The target is a DUF1801 domain-containing protein from Ideonella.

Target sequence: MDEGAAAVQAWIEDWPDAAVRQRLRDIRALLQRCVPDGQERLSYRMPTMFRGGVVLHYAAFQQHIGLYPPVRDAALRARLAPWAGPKGNLQLRHDQPLPMDLIEAVVRARLAEQRR

Starting nanobody, numbered sequentially along the chain: QVQLVESGGGPVEAGGSLRLSCAASGRTSDNFAMAWFRQAPGKEREFLSVLRWSDGSTSIADSVKGRFTMSRDPAKITVYLQMNGLKPEDTAVYYCAAFLEDLVDYVTRYRYLFDWGQGTQVTVSS

In silico complex, binder last:
């Protein structure tokens, strides 16, 4: 395991709430599947997947997991509205199911945005 | 990580002015913010001002509104804090921070997600 991946793993495993740790692991696994040639490291002190540039930052907070940056695709942004914060970043509440199919769509949209 | 270098601190007489600078280097994107904080002896680190790099917009804390102004040089990844009407109470170590722009509304709550500079001392004599 390289140093960046080890740092991401340590960040996740240090989170105090076991259910939230599992959510973070599930998001990380999704990113690893979607971006098998990507690299992981901490960026802005949070778990981040890269492929050339940032695919997605993710971090746990007291009541939600945040995903950054927002996607630019308008149709996908409309589908994400129930989870979107004031600036379009996603706030995935701990007390609700993770919408894993939509999170995958976010990852794939981010990859497409990097290609141009 | 973002590396931050503050400069421009030093001694100044009450009523005087100083301009602090903070240069950022390393991996940055258009989706970041930079902020100024200060820490007086025996006190917690106090938020002063934040600038969003995406549009250059700023917010400033009520405690220094009208005296301090934050700005940037977009050609360099550098922000400034212009401090006017300095008082002995402004004596502190001034810190620059950089963080993901989406966190600008959480500058007091999520500081564990910020990159910090080493700080520059400002000493205001009466």
């Amino acid at each position: 395991m390289d140093e960046g991946a080890a740092a991401v793993q340590a960040w996740i495993e240090d989170w105090p709430d076991a259910a939230v740790r599992q959510r973070l692991r599930d998001i990380r696994a999704l990113l690893q599947r979607c971006v098998p040639d990507g690299q992981e490291r901490l960026s802005y002190r949070m778990p981040t997947m890269f492929r050339g540039g940032v695919v997605l930052h993710y971090a746990a907070f007291q009541q939600h997991i945040g995903l950054y940056p927002p996607v630019r695709d308008a149709a996908l942004r409309a589908r994400l509205a129930p989870w979107a914060g004031p600036k379009g970043n996603l706030q995935l509440r701990h007390d609700q199911p993770l919408p894993m199919d939509l999170i995958e769509a976010v990852v794939r949209a981010r990859l497409a945005e990097q290609r141009r | 990580q973002v590396q931050l270098v503050e400069s421009g601190g030093g001694p100044v007489e009450a009523g005087g002015s100083l301009r602090l600078s903070c240069a950022a280097s390393g991996r940055t994107s258009d989706n970041f913010a930079m902020a100024w904080f200060r820490q007086a002896p025996g006190k917690e680190r106090e938020f002063l001002s934040v600038l969003r790099w995406s549009d250059g917009s700023t917010s400033i804390a009520d405690s220094v509104k009208g005296r301090f102004t934050m700005s940037r040089d977009p050609a360099k990844i550098t922000v400034y804090l212009q401090m006017n009407g300095l008082k002995p109470e402004d004596t502190a170590v001034y810190y620059c921070a950089a963080f993901l722009e989406d966190l600008v509304d959480y500058v007091t709550r999520y500081r564990y997600l910020f990159d910090w500079g080493q700080g520059t001392q400002v000493t205001v004599s009466s």

Every structure and every effect on binding described here comes from computation rather than experiment.

## Variant 1: position 103

The edit is L to I at position 103, in the binder's CDR3, where the leucine rests against target F61. The likely result is a gain in affinity, and the variant becomes the working design.

I103 lies against target M46 and Y68 instead. Elsewhere, binder Y106 takes up contact with target F61, binder R109 hydrogen-bonds to target Q62, and binder Y112 meets target W15. Moving the side-chain branch closer to the backbone may help this version of the loop settle, so the benefit need not come from the isoleucine's own contacts.

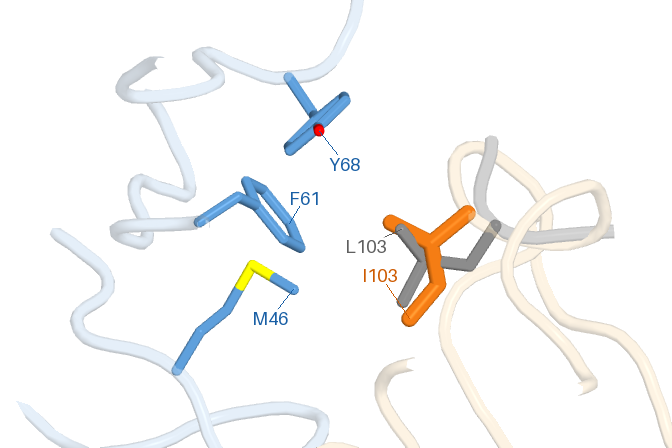
L to I at position 103 near target M46, F61 and Y68, with the old side chain gray, the new one orange and target residues blue. In every panel, a dashed line is a polar contact in that particular model; the description keeps to bonds found in a majority of the models.

## Variant 2: positions 29 and 106

The edits are S to A at position 29 (CDR1) and Y to R at position 106 (CDR3). S29 has a backbone hydrogen bond with target Y44, while Y106 packs against target F61 and hydrogen-bonds to target H64. In the model, the binder appears to bind much less tightly, and both edits are dropped.

No reliable binding pose emerges. Alanine could retain a backbone bond, whereas a flexible, charged arginine is a poor substitute for a ring against F61. That makes position 106 the likelier cause, although the edits are not separated.

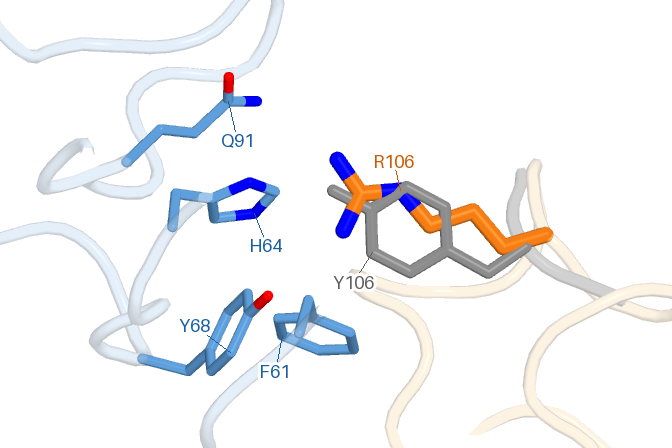
Y to R at position 106, with target F61, H64, Y68 and Q91.

## Variant 3: position 100

The edit is L to I at position 100, a CDR3 residue nestled among target Y44, M46, H57 and Y68. Predicted affinity falls sharply, so the leucine stays.

The variant cannot be placed on the target with confidence. Because the two side chains match in size and are both hydrophobic, the loss probably reflects shape: isoleucine's earlier branch may crowd the site or distort the loop.

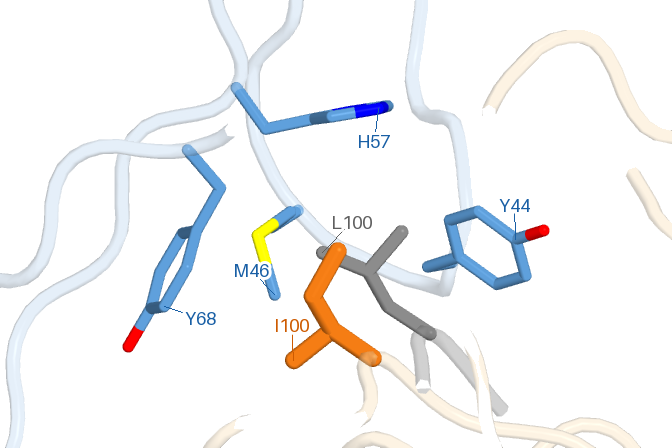
L to I at position 100, with target Y44, M46, H57 and Y68.

## Variant 4: position 112

The edit is Y to H at position 112 in CDR3. The tyrosine leans on target W15 and hydrogen-bonds to the backbone of target A60. The change is predicted to hurt binding and is not kept.

H112 only grazes target R45 and F61. Other binder contacts also disappear: Y106 with target F61, R109 with target Q62, and L113 with target M46. The shorter, more polar histidine probably cannot span the distance to W15 and A60, which loosens the surrounding loop.

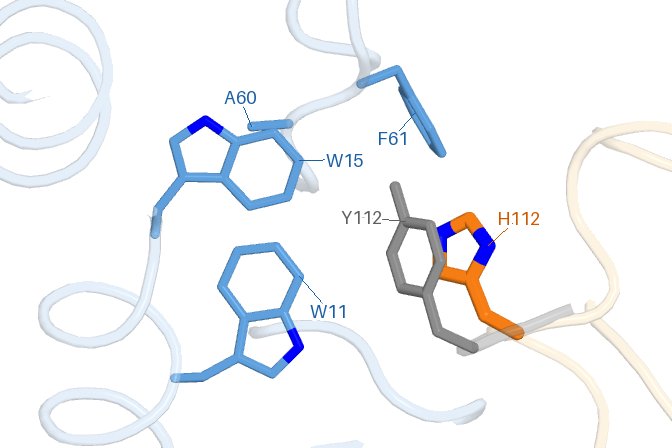
Y to H at position 112, with target W11, W15, A60 and F61.

## Variant 5: position 29

The edit is S to N at position 29, the CDR1 residue whose backbone hydrogen-bonds to target Y44. With it in place, the binder roughly matches the working design in predicted affinity, and the serine is retained.

N29 preserves the bond, presumably because a backbone interaction depends little on the side chain. Binder R109 loses its hydrogen bond to target Q62 at no evident cost.

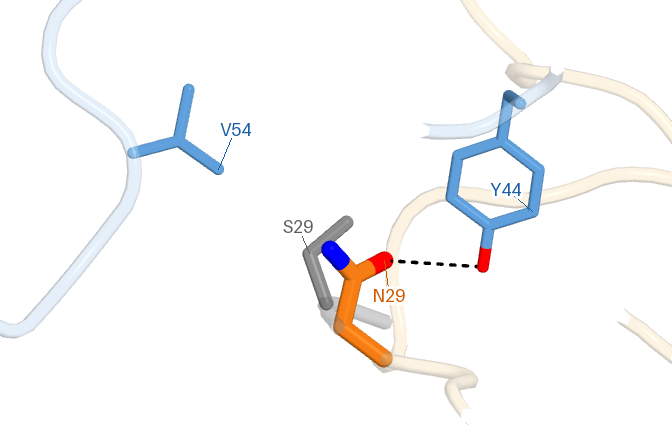
S to N at position 29, with target Y44 and V54.

## Variant 6: position 115

The edit is D to N at position 115 in CDR3, where the aspartate forms a salt bridge with target R45. The computed outlook is a loss in affinity, and the working design is unchanged.

N115 still lies against R45, but the salt bridge is gone. Asparagine has nearly the shape of aspartate without its charge, so the charge is probably what matters here.

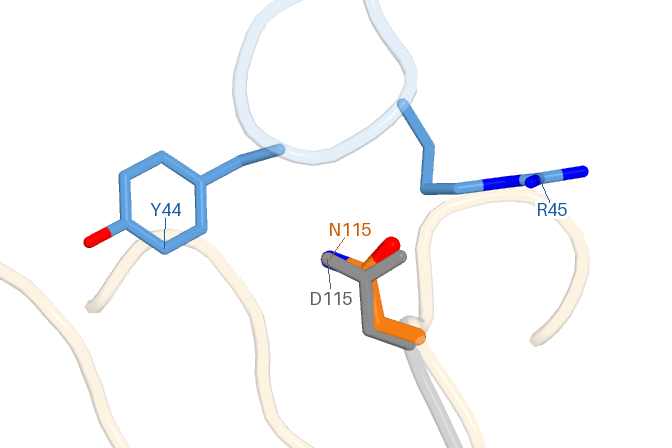
D to N at position 115, with target Y44 and R45.

## Variant 7: positions 106 and 115

The edits are Y to I at position 106 and, again, D to N at position 115. In the working design, Y106 engages target F61 and H64, and D115 pairs with target R45. Binding is predicted to be far weaker, and neither edit is carried forward.

The model finds no dependable pose. The edit at 115 alone causes a smaller predicted loss, so replacing Y106 appears to add harm. Isoleucine is hydrophobic but offers neither a flat ring for F61 nor a hydroxyl for H64, and arginine in variant 2 is likewise not aromatic.

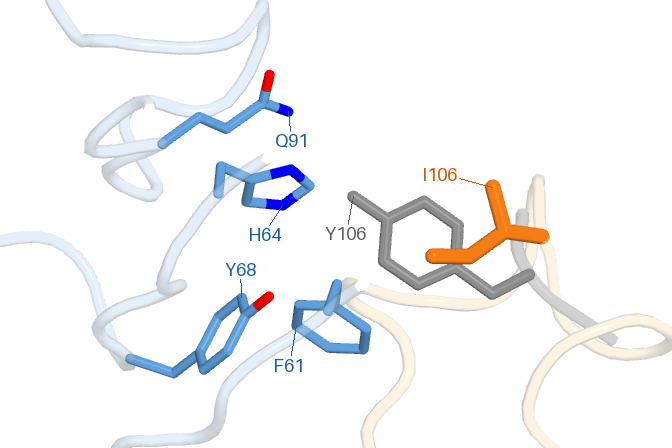
Y to I at position 106, with target F61, H64, Y68 and Q91.

## Variant 8: position 110

The edit is Y to D at position 110, another CDR3 residue that contacts target F61. Modelled affinity rises, and this variant becomes the working design.

D110 still touches F61, and binder Y112 gains contact with target W11 and F61, while the bond from binder R109 to target Q62 is lost. Aspartate is not a natural partner for a phenyl ring, so the gain is probably indirect: the smaller side chain may leave Y112 room to seat more fully.

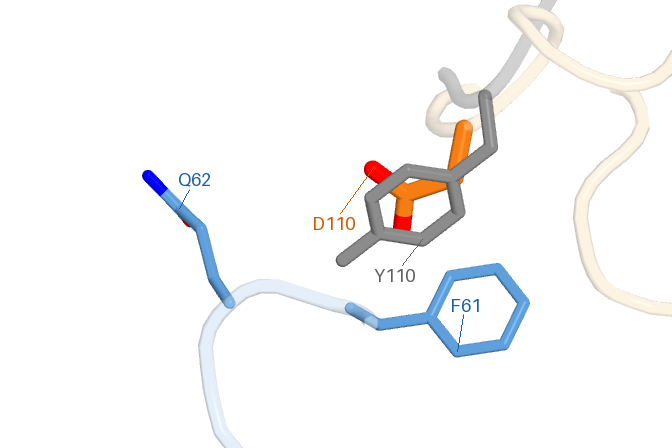
Y to D at position 110, with target F61 and Q62.

## Variant 9: positions 32 and 113

The edits are F to R at position 32 (CDR1) and L to V at position 113 (CDR3). F32 rests on target Y44, and L113 sits against target R45, M46 and F61. Together the changes are predicted to hurt binding severely, and they are discarded.

No convincing complex is obtained. Arginine replaces an aromatic contact with a charge, and valine shortens a side chain lodged in a largely hydrophobic patch. Either could account for the loss.

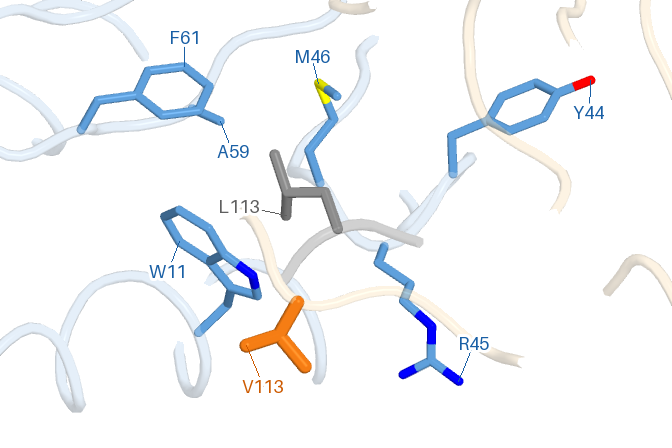
L to V at position 113, overlaid on the working design's pose, with target residues including R45, M46 and F61.

## Variant 10: positions 107 and 108

The edits are V to I at position 107 and T to N at position 108, neighbouring CDR3 residues with no stable contact with the target. With both in place, the binder outperforms the working design in predicted binding and replaces it.

Neither new residue makes a lasting contact either. Binder I103 gains packing against target M46 and binder Y106 against target H64, while binder D102 loses packing against target N89. An effect on loop shape is plausible, but the contacts do not clearly explain the gain, and neither edit can be credited alone.

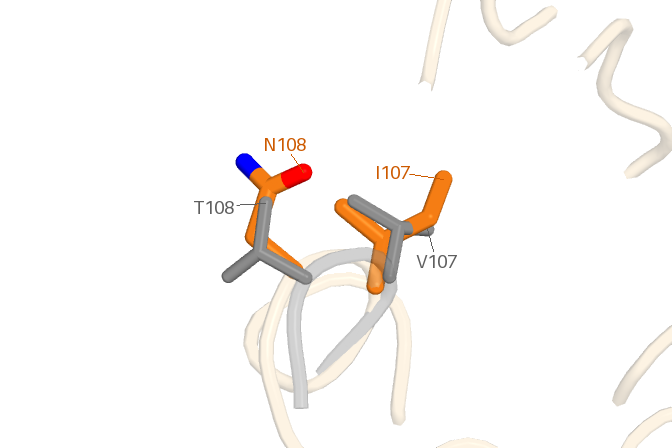
V to I at position 107 and T to N at position 108, with no target residue near enough to be drawn.

## Variant 11: position 102

The edit is D to F at position 102 in CDR3. The aspartate touches target Y68 and P69 and has a backbone hydrogen bond with target N89. The prediction is no real difference in affinity, so D102 remains.

F102 keeps these interactions and also reaches target P70. That such different side chains fare alike suggests that the backbone bond matters more than the side chain, and that an extra contact need not add strength.

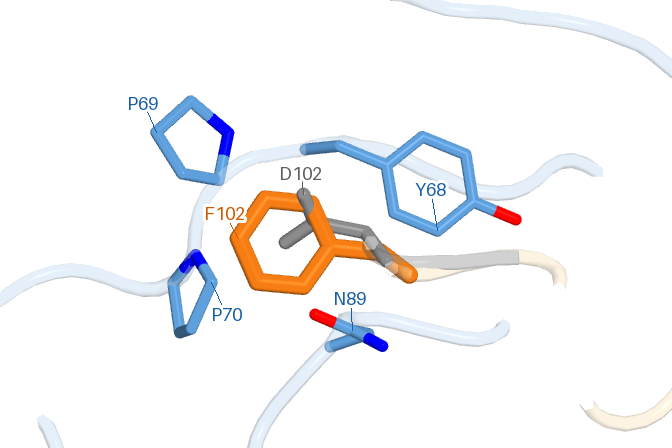
D to F at position 102, with target Y68, P69, P70 and N89.

## Variant 12: positions 31 and 32

The edits are N to I at position 31 and F to I at position 32, both in CDR1. N31 has no consistent partner on the target, and F32 lies on target Y44. The modelled binder appears to hold the target far less tightly, and the pair is set aside.

The pose is too uncertain for contacts to be assigned. As in variant 9, a large loss accompanies removal of the F32 ring, which suggests that Y44 favors an aromatic partner. Both variants carry a second edit, however, and I31 could itself disturb CDR1.

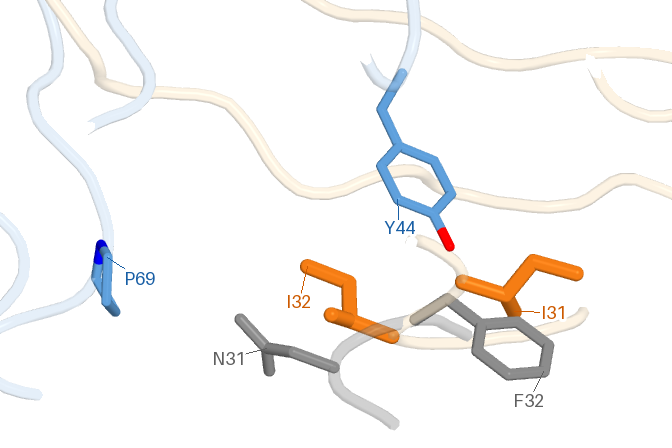
F to I at position 32 and N to I at position 31, overlaid on the working design's pose, with target Y44 and P69.

## Variant 13: positions 52 and 113

The edits are R to L at position 52 (CDR2) and L to M at position 113. R52 sits near the similarly charged target K87, and L113 contacts target R45, M46 and F61. Computed affinity falls steeply, and both original residues stay.

L52 has no lasting contact with the target. M113 keeps the leucine's partners and adds target W11, but binder Y112 loses target F61. Relieving a charge repulsion might be expected to help, so the contacts explain this result poorly. Methionine may displace Y112, or R52 may support the binder's own loop structure.

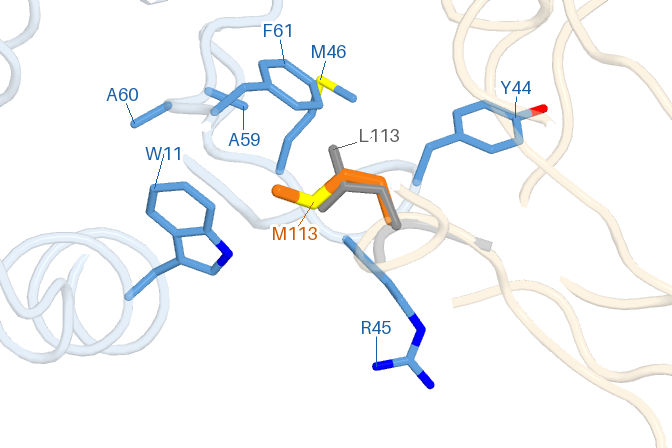
L to M at position 113, with target residues including W11, R45, M46 and F61.

## Variant 14: positions 110 and 113

The edits are D back to Y at position 110 and L to G at position 113. D110 touches target F61, which L113 also contacts along with target R45 and M46. The changes are predicted to weaken binding greatly and are not adopted.

No trustworthy pose is found. Restoring tyrosine may undo the gain of variant 8, but earlier designs dock with Y110. Glycine, which removes the side chain and makes the backbone more flexible, is therefore the likelier main cause, though it is not tested alone.

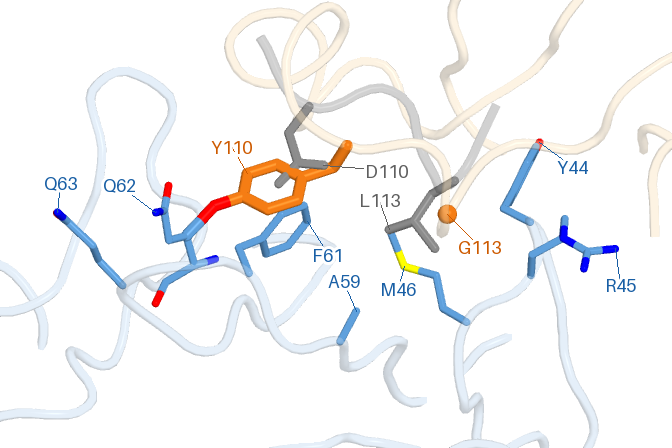
L to G at position 113 and D to Y at position 110, with target residues including R45, M46, F61 and Q62.

## Variant 15: position 103

The edit is I back to L at position 103, where the isoleucine lies against target M46 and Y68. With leucine restored, predicted binding is about level with that of the working design, which keeps I103.

L103 now contacts M46 and Y68, rather than F61 as it does in the starting design. Binder S29 gains a hydrogen bond to target Y44 and binder Y106 gains one to target Y68, while binder D102 packs against target N89 again. The advantage of isoleucine in variant 1 thus seems to depend on context, and the intervening edits may let either residue sit in the same place.

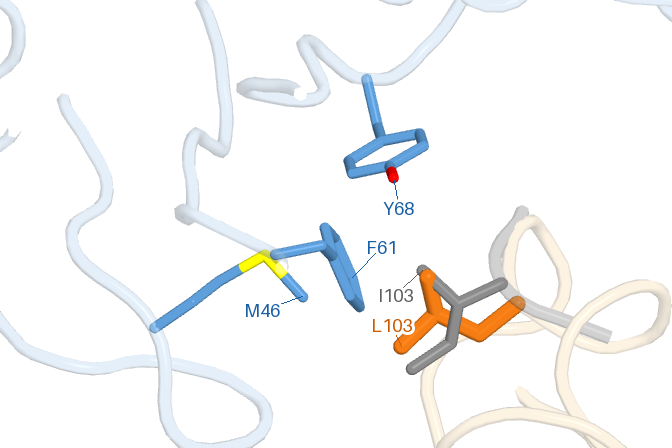
I to L at position 103, with target M46, F61 and Y68.

## Final design and target preferences

The best design overall is variant 10, which carries L to I at position 103, V to I at position 107, T to N at position 108 and Y to D at position 110. It is predicted to bind far better than the starting nanobody, with a confidently modelled interface.

Final sequence: QVQLVESGGGPVEAGGSLRLSCAASGRTSDNFAMAWFRQAPGKEREFLSVLRWSDGSTSIADSVKGRFTMSRDPAKITVYLQMNGLKPEDTAVYYCAAFLEDIVDYINRDRYLFDWGQGTQVTVSS

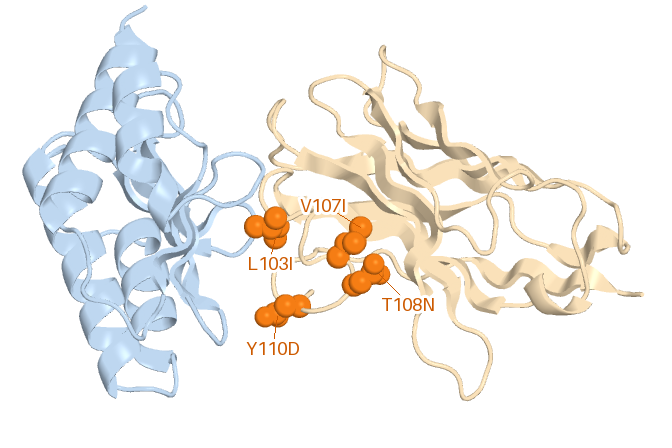
The final complex, with the target pale blue, the binder pale orange and side chains that differ from the start as orange spheres.

The predictions favor a binder whose CDR3 covers the target's aromatic and hydrophobic surface with closely fitting side chains. Single edits give the clearest support to leucine at binder position 100, among target Y44, M46, H57 and Y68; tyrosine at 112, against target W11, W15, F61 and the A60 backbone; and a negative charge at 115, opposite target R45. Paired edits suggest, less firmly, keeping tyrosine at 106 for target F61 and H64, leucine at 113 for target R45, M46 and F61, and phenylalanine at 32 for target Y44. The salt bridge from binder D105 to target K87 is present in both the starting and final designs but is untested.

Binder positions 29 and 102, which hydrogen-bond through the backbone, tolerate asparagine and phenylalanine respectively, and 103 accepts either leucine or isoleucine in the final loop. Aspartate is preferred to tyrosine at 110, and I107 with N108 is favored as a pair. The predictions argue against stripping the rings from 32, 106 or 112, neutralizing 115, or reshaping the leucines at 100 and 113, even with substitutions that look conservative.